# Binding an aromatic, charged surface on a yippee-like protein

This site on the yippee-like protein from Malassezia poses a mixed chemical problem. Aromatic side chains offer nonpolar packing, but they lie among acids, bases and backbone groups that need polar partners once covered. Every structure and binding outcome described here is computed, not measured.

Target sequence: MGWNQRVYLNSAQIYVCKNCKTHLATEANVISKDFSGKLGEAYLMWQVVNSEEDEFEEREMRTGKHVVCDIYCSRCRNYVGWKYCYAFLSSERYKEGKYLLEAARLTRSGYDRDDD

Starting binder, a 63-residue minibinder: MSELEKEYHRLLKEGRPKEAAEVIRESWIDNARKSGISLEETVRQFEEFKKRFLAQIARRRAQ

The predicted pose of the binder on its target:
Amino acid sequence: MGWNQRVYLNSAQIYVCKNCKTHLATEANVISKDFSGKLGEAYLMWQVVNSEEDEFEEREMRTGKHVVCDIYCSRCRNYVGWKYCYAFLSSERYKEGKYLLEAARLTRSGYDRDDD
Amino acid sequence: MSELEKEYHRLLKEGRPKEAAEVIRESWIDNARKSGISLEETVRQFEEFKKRFLAQIARRRAQ
């Protein structure tokens, strides 16, 4: 309980941490599902909640150099993606302030288990 | 820009991280204007980023 505050999302479609079910984002937060992360398919998000941000680093990507920080689930501390802090290529600046979530580290809240 | 990237890295190499952060601030402000996002909220979020960014650089210089 204490001083840690967890955000609970109230939406019909919520992405949660696959490991501990902590709420991370809503479907409305998705900008694009055509991204790639370290673990394969990834989603670009307007906003992510209940994540902890690691140190900033410069990372060379296929779309040029970015300043990013990896993000982790605040409850279980599993890696879930990264935040784009700065894009050196001007065509990529729309990503600044946005989050990438690894599809492999997400599941949907509710009965989405029957997709498999 | 290539010129902004060169400026950013030069400022960091010269031990001027506050000015390097201003390069990023200009990018965030420009993006907010083009996207119609609140400038006030963007500046607030940038100040939190800047605090963390400068603290990280200070920690690494102490190592």

The binder has three helices. On the first, E5, Y8 and H9 gather around target F88. On the second, I24 and S27 cover target Y86, while W28 hydrogen-bonds to the backbone of target C85. On the third, F49, R52, F53 and Q56 surround target F56, beside an acidic stretch.

Substitutions are always in the binder. Each candidate is built on the running best, initially the starting design, and compared with it.

## L4N/A58E

By the model's reckoning, the L4N/A58E variant is a stronger binder than the starting design. On helix 1, L4 only grazes target Y86 and R93, and N4 does the same while also brushing F88. Binder position 58, on helix 3, has no lasting target contact before or after. These contacts do not explain the gain. Both substitutions carry forward.

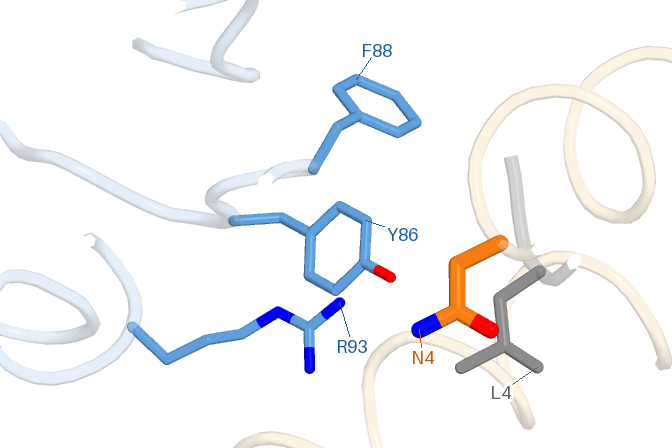
L4N beside target Y86, F88 and R93, with the old side chain gray, the new one orange and target residues blue. These views use one predicted model apiece and draw its polar contacts as dashes; some don't hold up in repeat predictions, and the text doesn't count them.

## Q45R

The predicted effect of Q45R on binding is favorable. Q45, on helix 3, makes no consistent contact, whereas arginine packs against target W46 and hydrogen-bonds to the backbones of W46 and G97. Binder W28 also gains packing with G97, and binder E41 with W46. Arginine's reach and hydrogen-bond donors plausibly help settle this edge of the interface in this design. Q45R joins the running best.

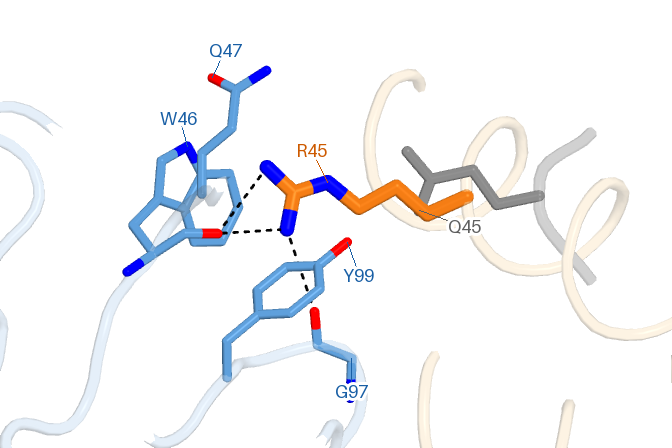
Q45R with target W46, Q47, G97 and Y99.

## E5W/R45N

E5W/R45N is predicted to make the binder much looser than the running best. W5 still lies against target F88 but cannot form the salt bridge that E5 makes with K65. The short N45 loses arginine's hold on target W46 and G97. The pose shifts, and the W28 and E41 packing gained with Q45R disappears. Either substitution could be responsible, and neither is kept.

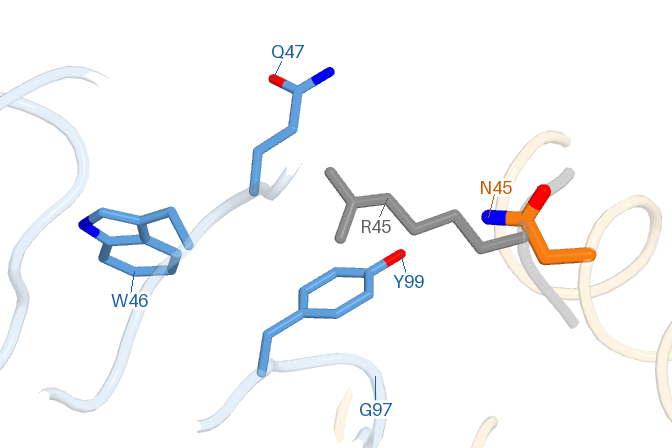
R45N with target W46, Q47, G97 and Y99.

## W28D/R52E/F53L

In the model, W28D/R52E/F53L greatly destabilizes the complex. W28 normally packs against target C85, E96 and G97. D28 instead meets W46 and K98, with the binder in a different pose. R52 normally pairs with target E53, bonds to the D54 backbone and lies on F56, but E52 holds none of them. L53 keeps F56 and adds V67 and C85. Losing a large ring and placing an acid near acids are both plausible costs. The candidate is dropped.

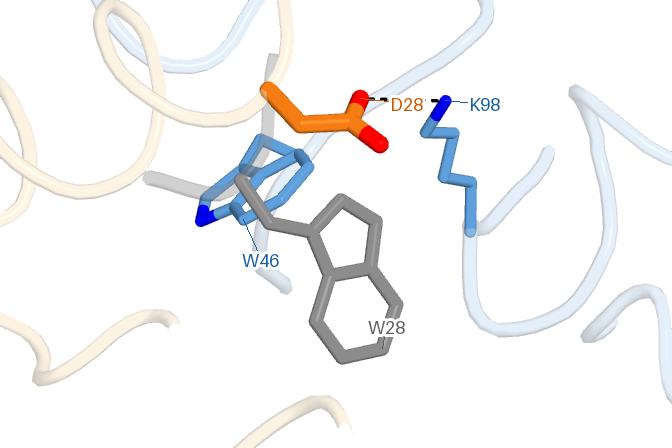
W28D with target W46 and K98, the old binder laid onto the new pose.

## F49E

The F49E variant is computed to be a far weaker binder than the running best. F49, on helix 3, packs against target F56 and C85, and with glutamate there the model finds no reliable pose. A carboxylate probably suits this nonpolar patch poorly, since it must shed water without gaining a charged partner. F49 stays.

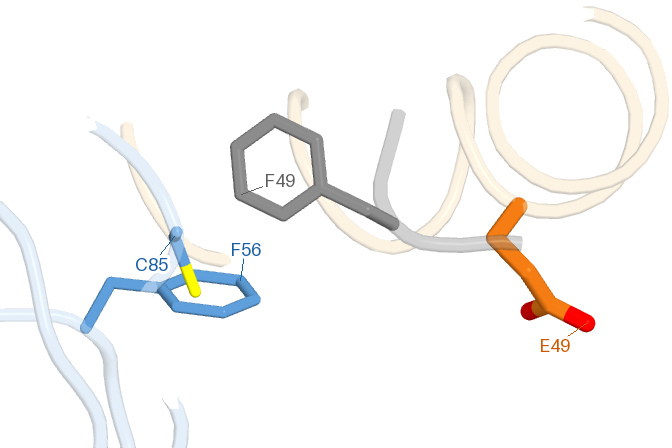
F49E with target F56 and C85, the variant laid onto the earlier design's pose.

## Q56N

The expected effect of Q56N on binding is strongly unfavorable. Both amides pack against target E55 and F56, but only glutamine hydrogen-bonds to the F56 backbone. Binder R52 also loses its bond to target D54, and W28 and E41 lose packing, while Y8 and S27 gain some. Asparagine is one methylene shorter, so reach appears to matter here. Q56 stays.

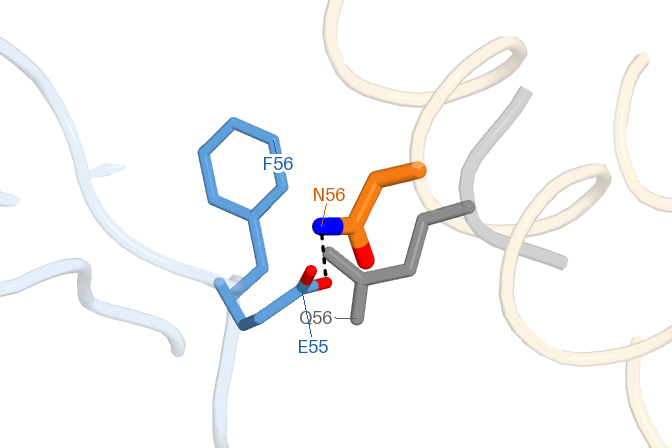
Q56N with target E55 and F56.

## E5Q/R52K/Q56R

E5Q/R52K/Q56R likely makes a much looser binder, according to the prediction. No dependable pose emerges, so the new contacts are unknown. The substitutions remove the charge that pairs with target K65 and replace the side chains that bond to the backbones of target D54 and F56. Their effects cannot be separated, and none carries forward.

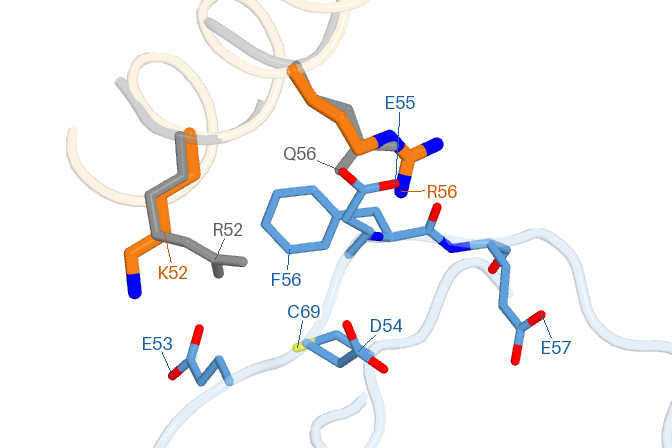
Q56R and R52K with target E53, D54, E55 and F56, the variant laid onto the earlier design's pose.

## N4D/N31Q/R60E

N4D/N31Q/R60E leaves the modelled stability of the complex about unchanged. D4 gains a salt bridge to target R93, and Q31, on helix 2, packs against R93 and Y94 as N31 does. E60 turns a salt bridge with target E55 into a close approach of like charges. Binder S27 and R45 lose their hydrogen bonds to target R93 and G97, respectively. Gains and losses may cancel, and the running best stands.

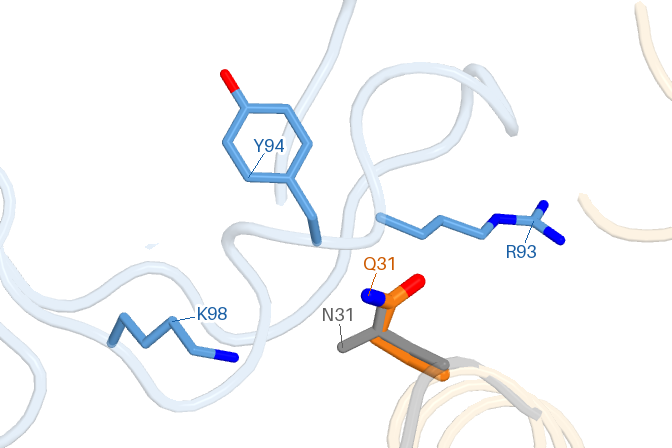
N31Q with target R93, Y94 and K98.

## R45Q/R52Y/F53L

The model rates the R45Q/R52Y/F53L variant a far weaker binder than the running best, and cannot place it with confidence. Helix 3 gives up the arginine at target W46, the arginine paired with target E53 and a ring against target F56. Any of these losses may contribute. All three substitutions are discarded.

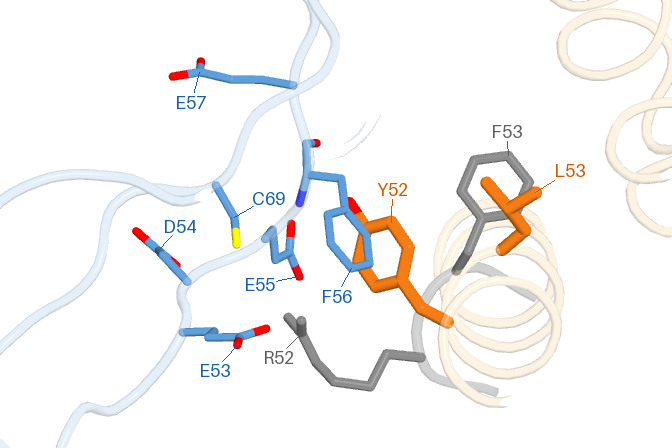
R52Y and F53L with target E53, D54, E55 and F56, the variant laid onto the earlier design's pose.

## F49Y/R52K

The computed effect of F49Y/R52K on binding is strongly unfavorable. Y49 still packs against target F56 and C85. K52 keeps the E53 salt bridge and F56 packing but loses the D54 backbone bond and the packing on E53. Binder E41 slips off target W46, and R45 loses its bond to G97. These modest changes do not readily explain so large a drop, though tyrosine's hydroxyl may be awkward in a nonpolar patch. Neither substitution is kept.

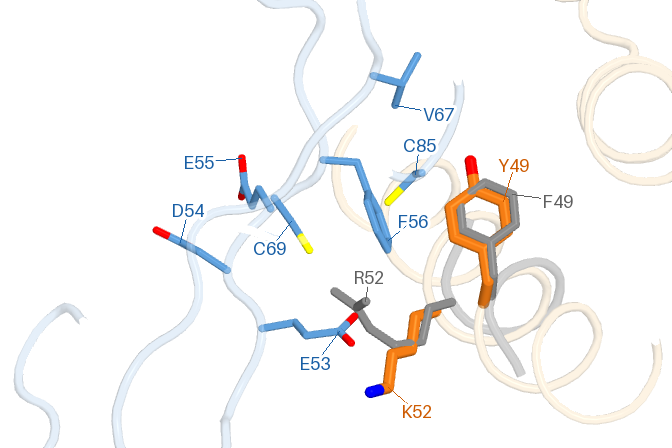
R52K and F49Y with target E53, D54, F56 and C85.

## V23Y/R52K

V23Y/R52K is expected to make the binder neither tighter nor looser. Position 23, on helix 2, only skims target Y86 as either residue. K52 again keeps the E53 salt bridge and F56 packing without the D54 bond, and binder E41 again leaves W46. Lysine is thus tolerated in this pairing, which casts suspicion on F49Y in the previous candidate, although that substitution is not tested alone. The running best is unchanged.

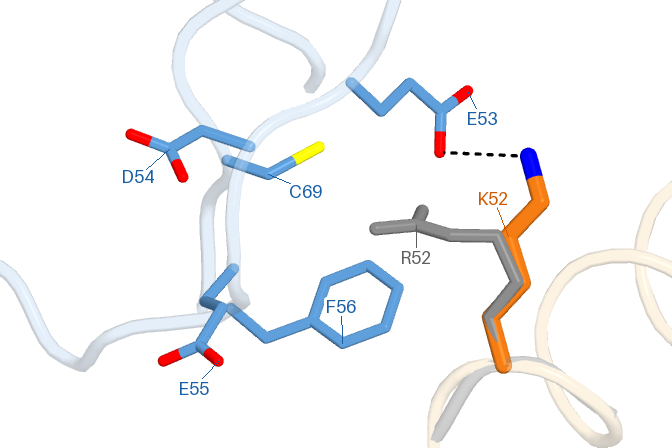
R52K with target E53, D54, E55 and F56.

## N4E/N31G/E41Q

N4E/N31G/E41Q is predicted to stabilize the complex. E4 replaces glancing contacts with a hydrogen bond to target Y86 and a salt bridge to R93. G31 gives up packing on R93 and Y94, while Q41 lies against target W46 as E41 does. Binder D30 now packs and pairs with R93, and the W28 backbone bonds to target E96. Glutamate's reach and the room left by glycine may both help, but no substitution is isolated. All three enter the running best.

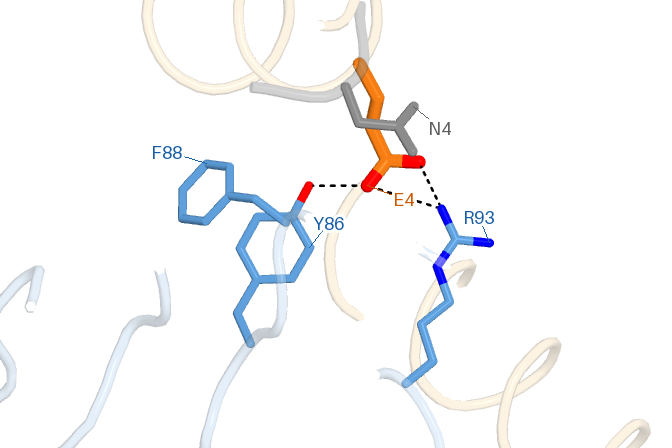
N4E with target Y86, F88 and R93.

## R45E

By the model's reckoning, the R45E variant is about as good a binder as the running best. Glutamate has no stable target contact, so arginine's interactions with target W46 and G97 vanish at no evident cost. The contacts do not explain this, given the earlier gain from Q45R. Perhaps the intervening substitutions make this edge less important. R45 is retained.

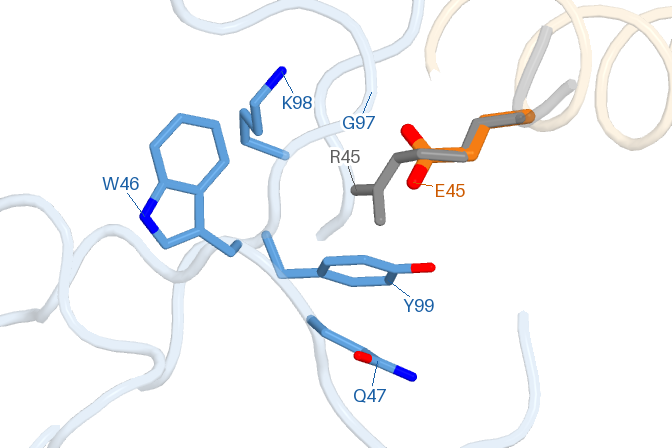
R45E with target W46, Q47, G97, K98 and Y99.

## D30T

The predicted effect of D30T on binding is essentially nil. D30, on helix 2, packs and pairs with target R93, whereas T30 hardly reaches it. Binder K34 also ceases to sit close to R93, so relief of that repulsion may offset the lost salt bridge. D30 is retained.

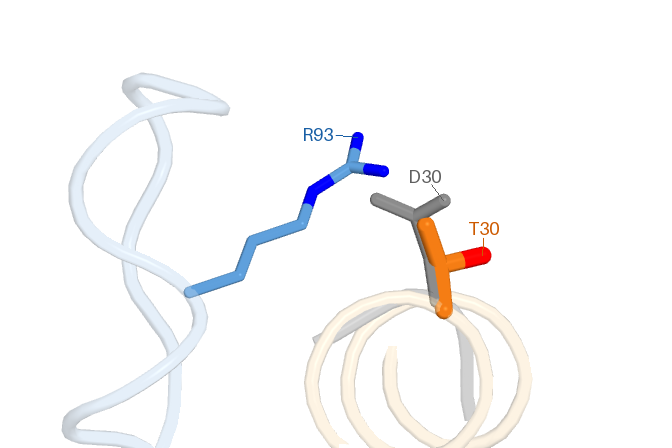
D30T with target R93.

## I24S/R59Y

I24S/R59Y likely makes the binder much looser, in the model's estimate, and yields no trustworthy pose. I24, on helix 2, packs against target Y86, while R59, on helix 3, only brushes target E55 in the running best. Lost nonpolar cover on Y86 is a reasonable suspect, but the tyrosine cannot be cleared. The pair is dropped.

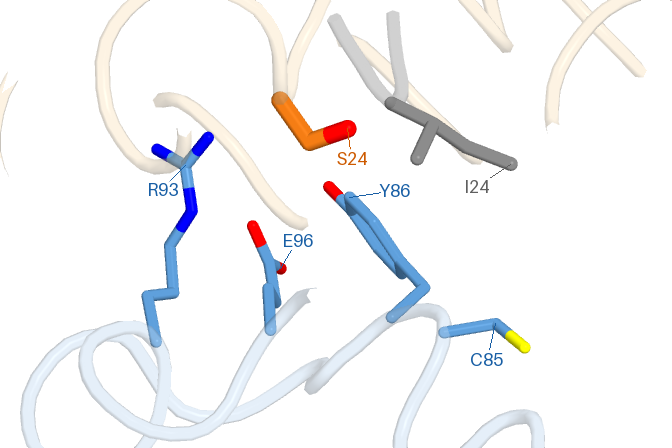
I24S with target C85, Y86, R93 and E96.

## S27Q/G31Y

S27Q/G31Y sharply destabilizes the modelled complex. Q27 packs against target Y86 and R93 but lacks serine's hydrogen bonds to R93 and E96, and Y31 presses on R93, which glycine scarcely touches. Binder E4 loses its bonds to Y86 and R93, and Y8 leaves Y86, although E5 gains packing with target K65. Together, the larger side chains appear to crowd the polar network around R93. Neither is kept.

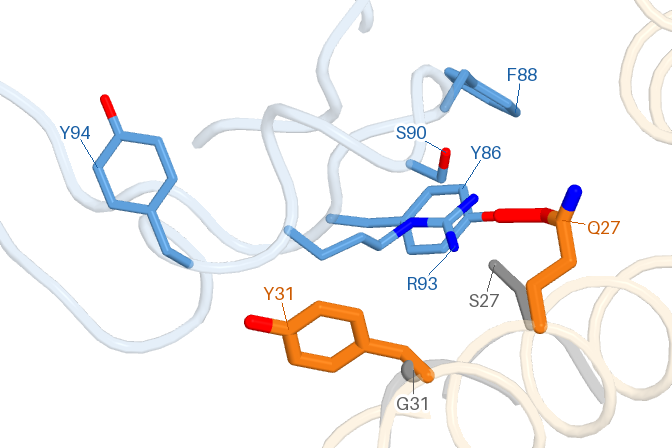
S27Q and G31Y with target Y86, F88, R93 and Y94, the old binder laid onto the new pose.

## The best design

The overall best is L4E/N31G/E41Q/Q45R/A58E relative to the start. It is predicted to bind far better than the starting design, with a confidently modelled interface.

Its sequence: MSEEEKEYHRLLKEGRPKEAAEVIRESWIDGARKSGISLEQTVRRFEEFKKRFLAQIERRRAQ

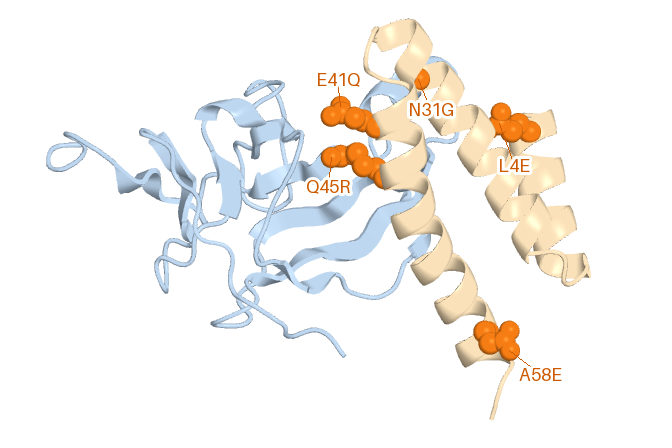
The final complex, with the target pale blue, the binder pale orange and side chains that differ from the start as orange spheres.

## What this target wants

The predictions favor phenylalanine at binder position 49, against target F56 and C85, and glutamine at 56, long enough to reach the F56 backbone. These have the clearest support, since F49E and Q56N are each very costly alone. Position 52 appears to want a positive charge facing target E53, with arginine or lysine acceptable.

Evidence from combined substitutions supports keeping W28 at target C85, F53 at F56, I24 at Y86, and E5 paired with K65. Binder Y8 and H9 cover target F88 but are untested. Around target R93, the predictions favor the combination of glutamate at 4, serine at 27 and glycine at 31. Arginine at 45 helps when introduced but is later dispensable, as is the salt bridge from D30.

The predictions argue against charge at 49, a shorter amide at 56, and added bulk at 27 and 31 together. A hydroxyl at 49 and the loss of a base at 52 also warrant caution.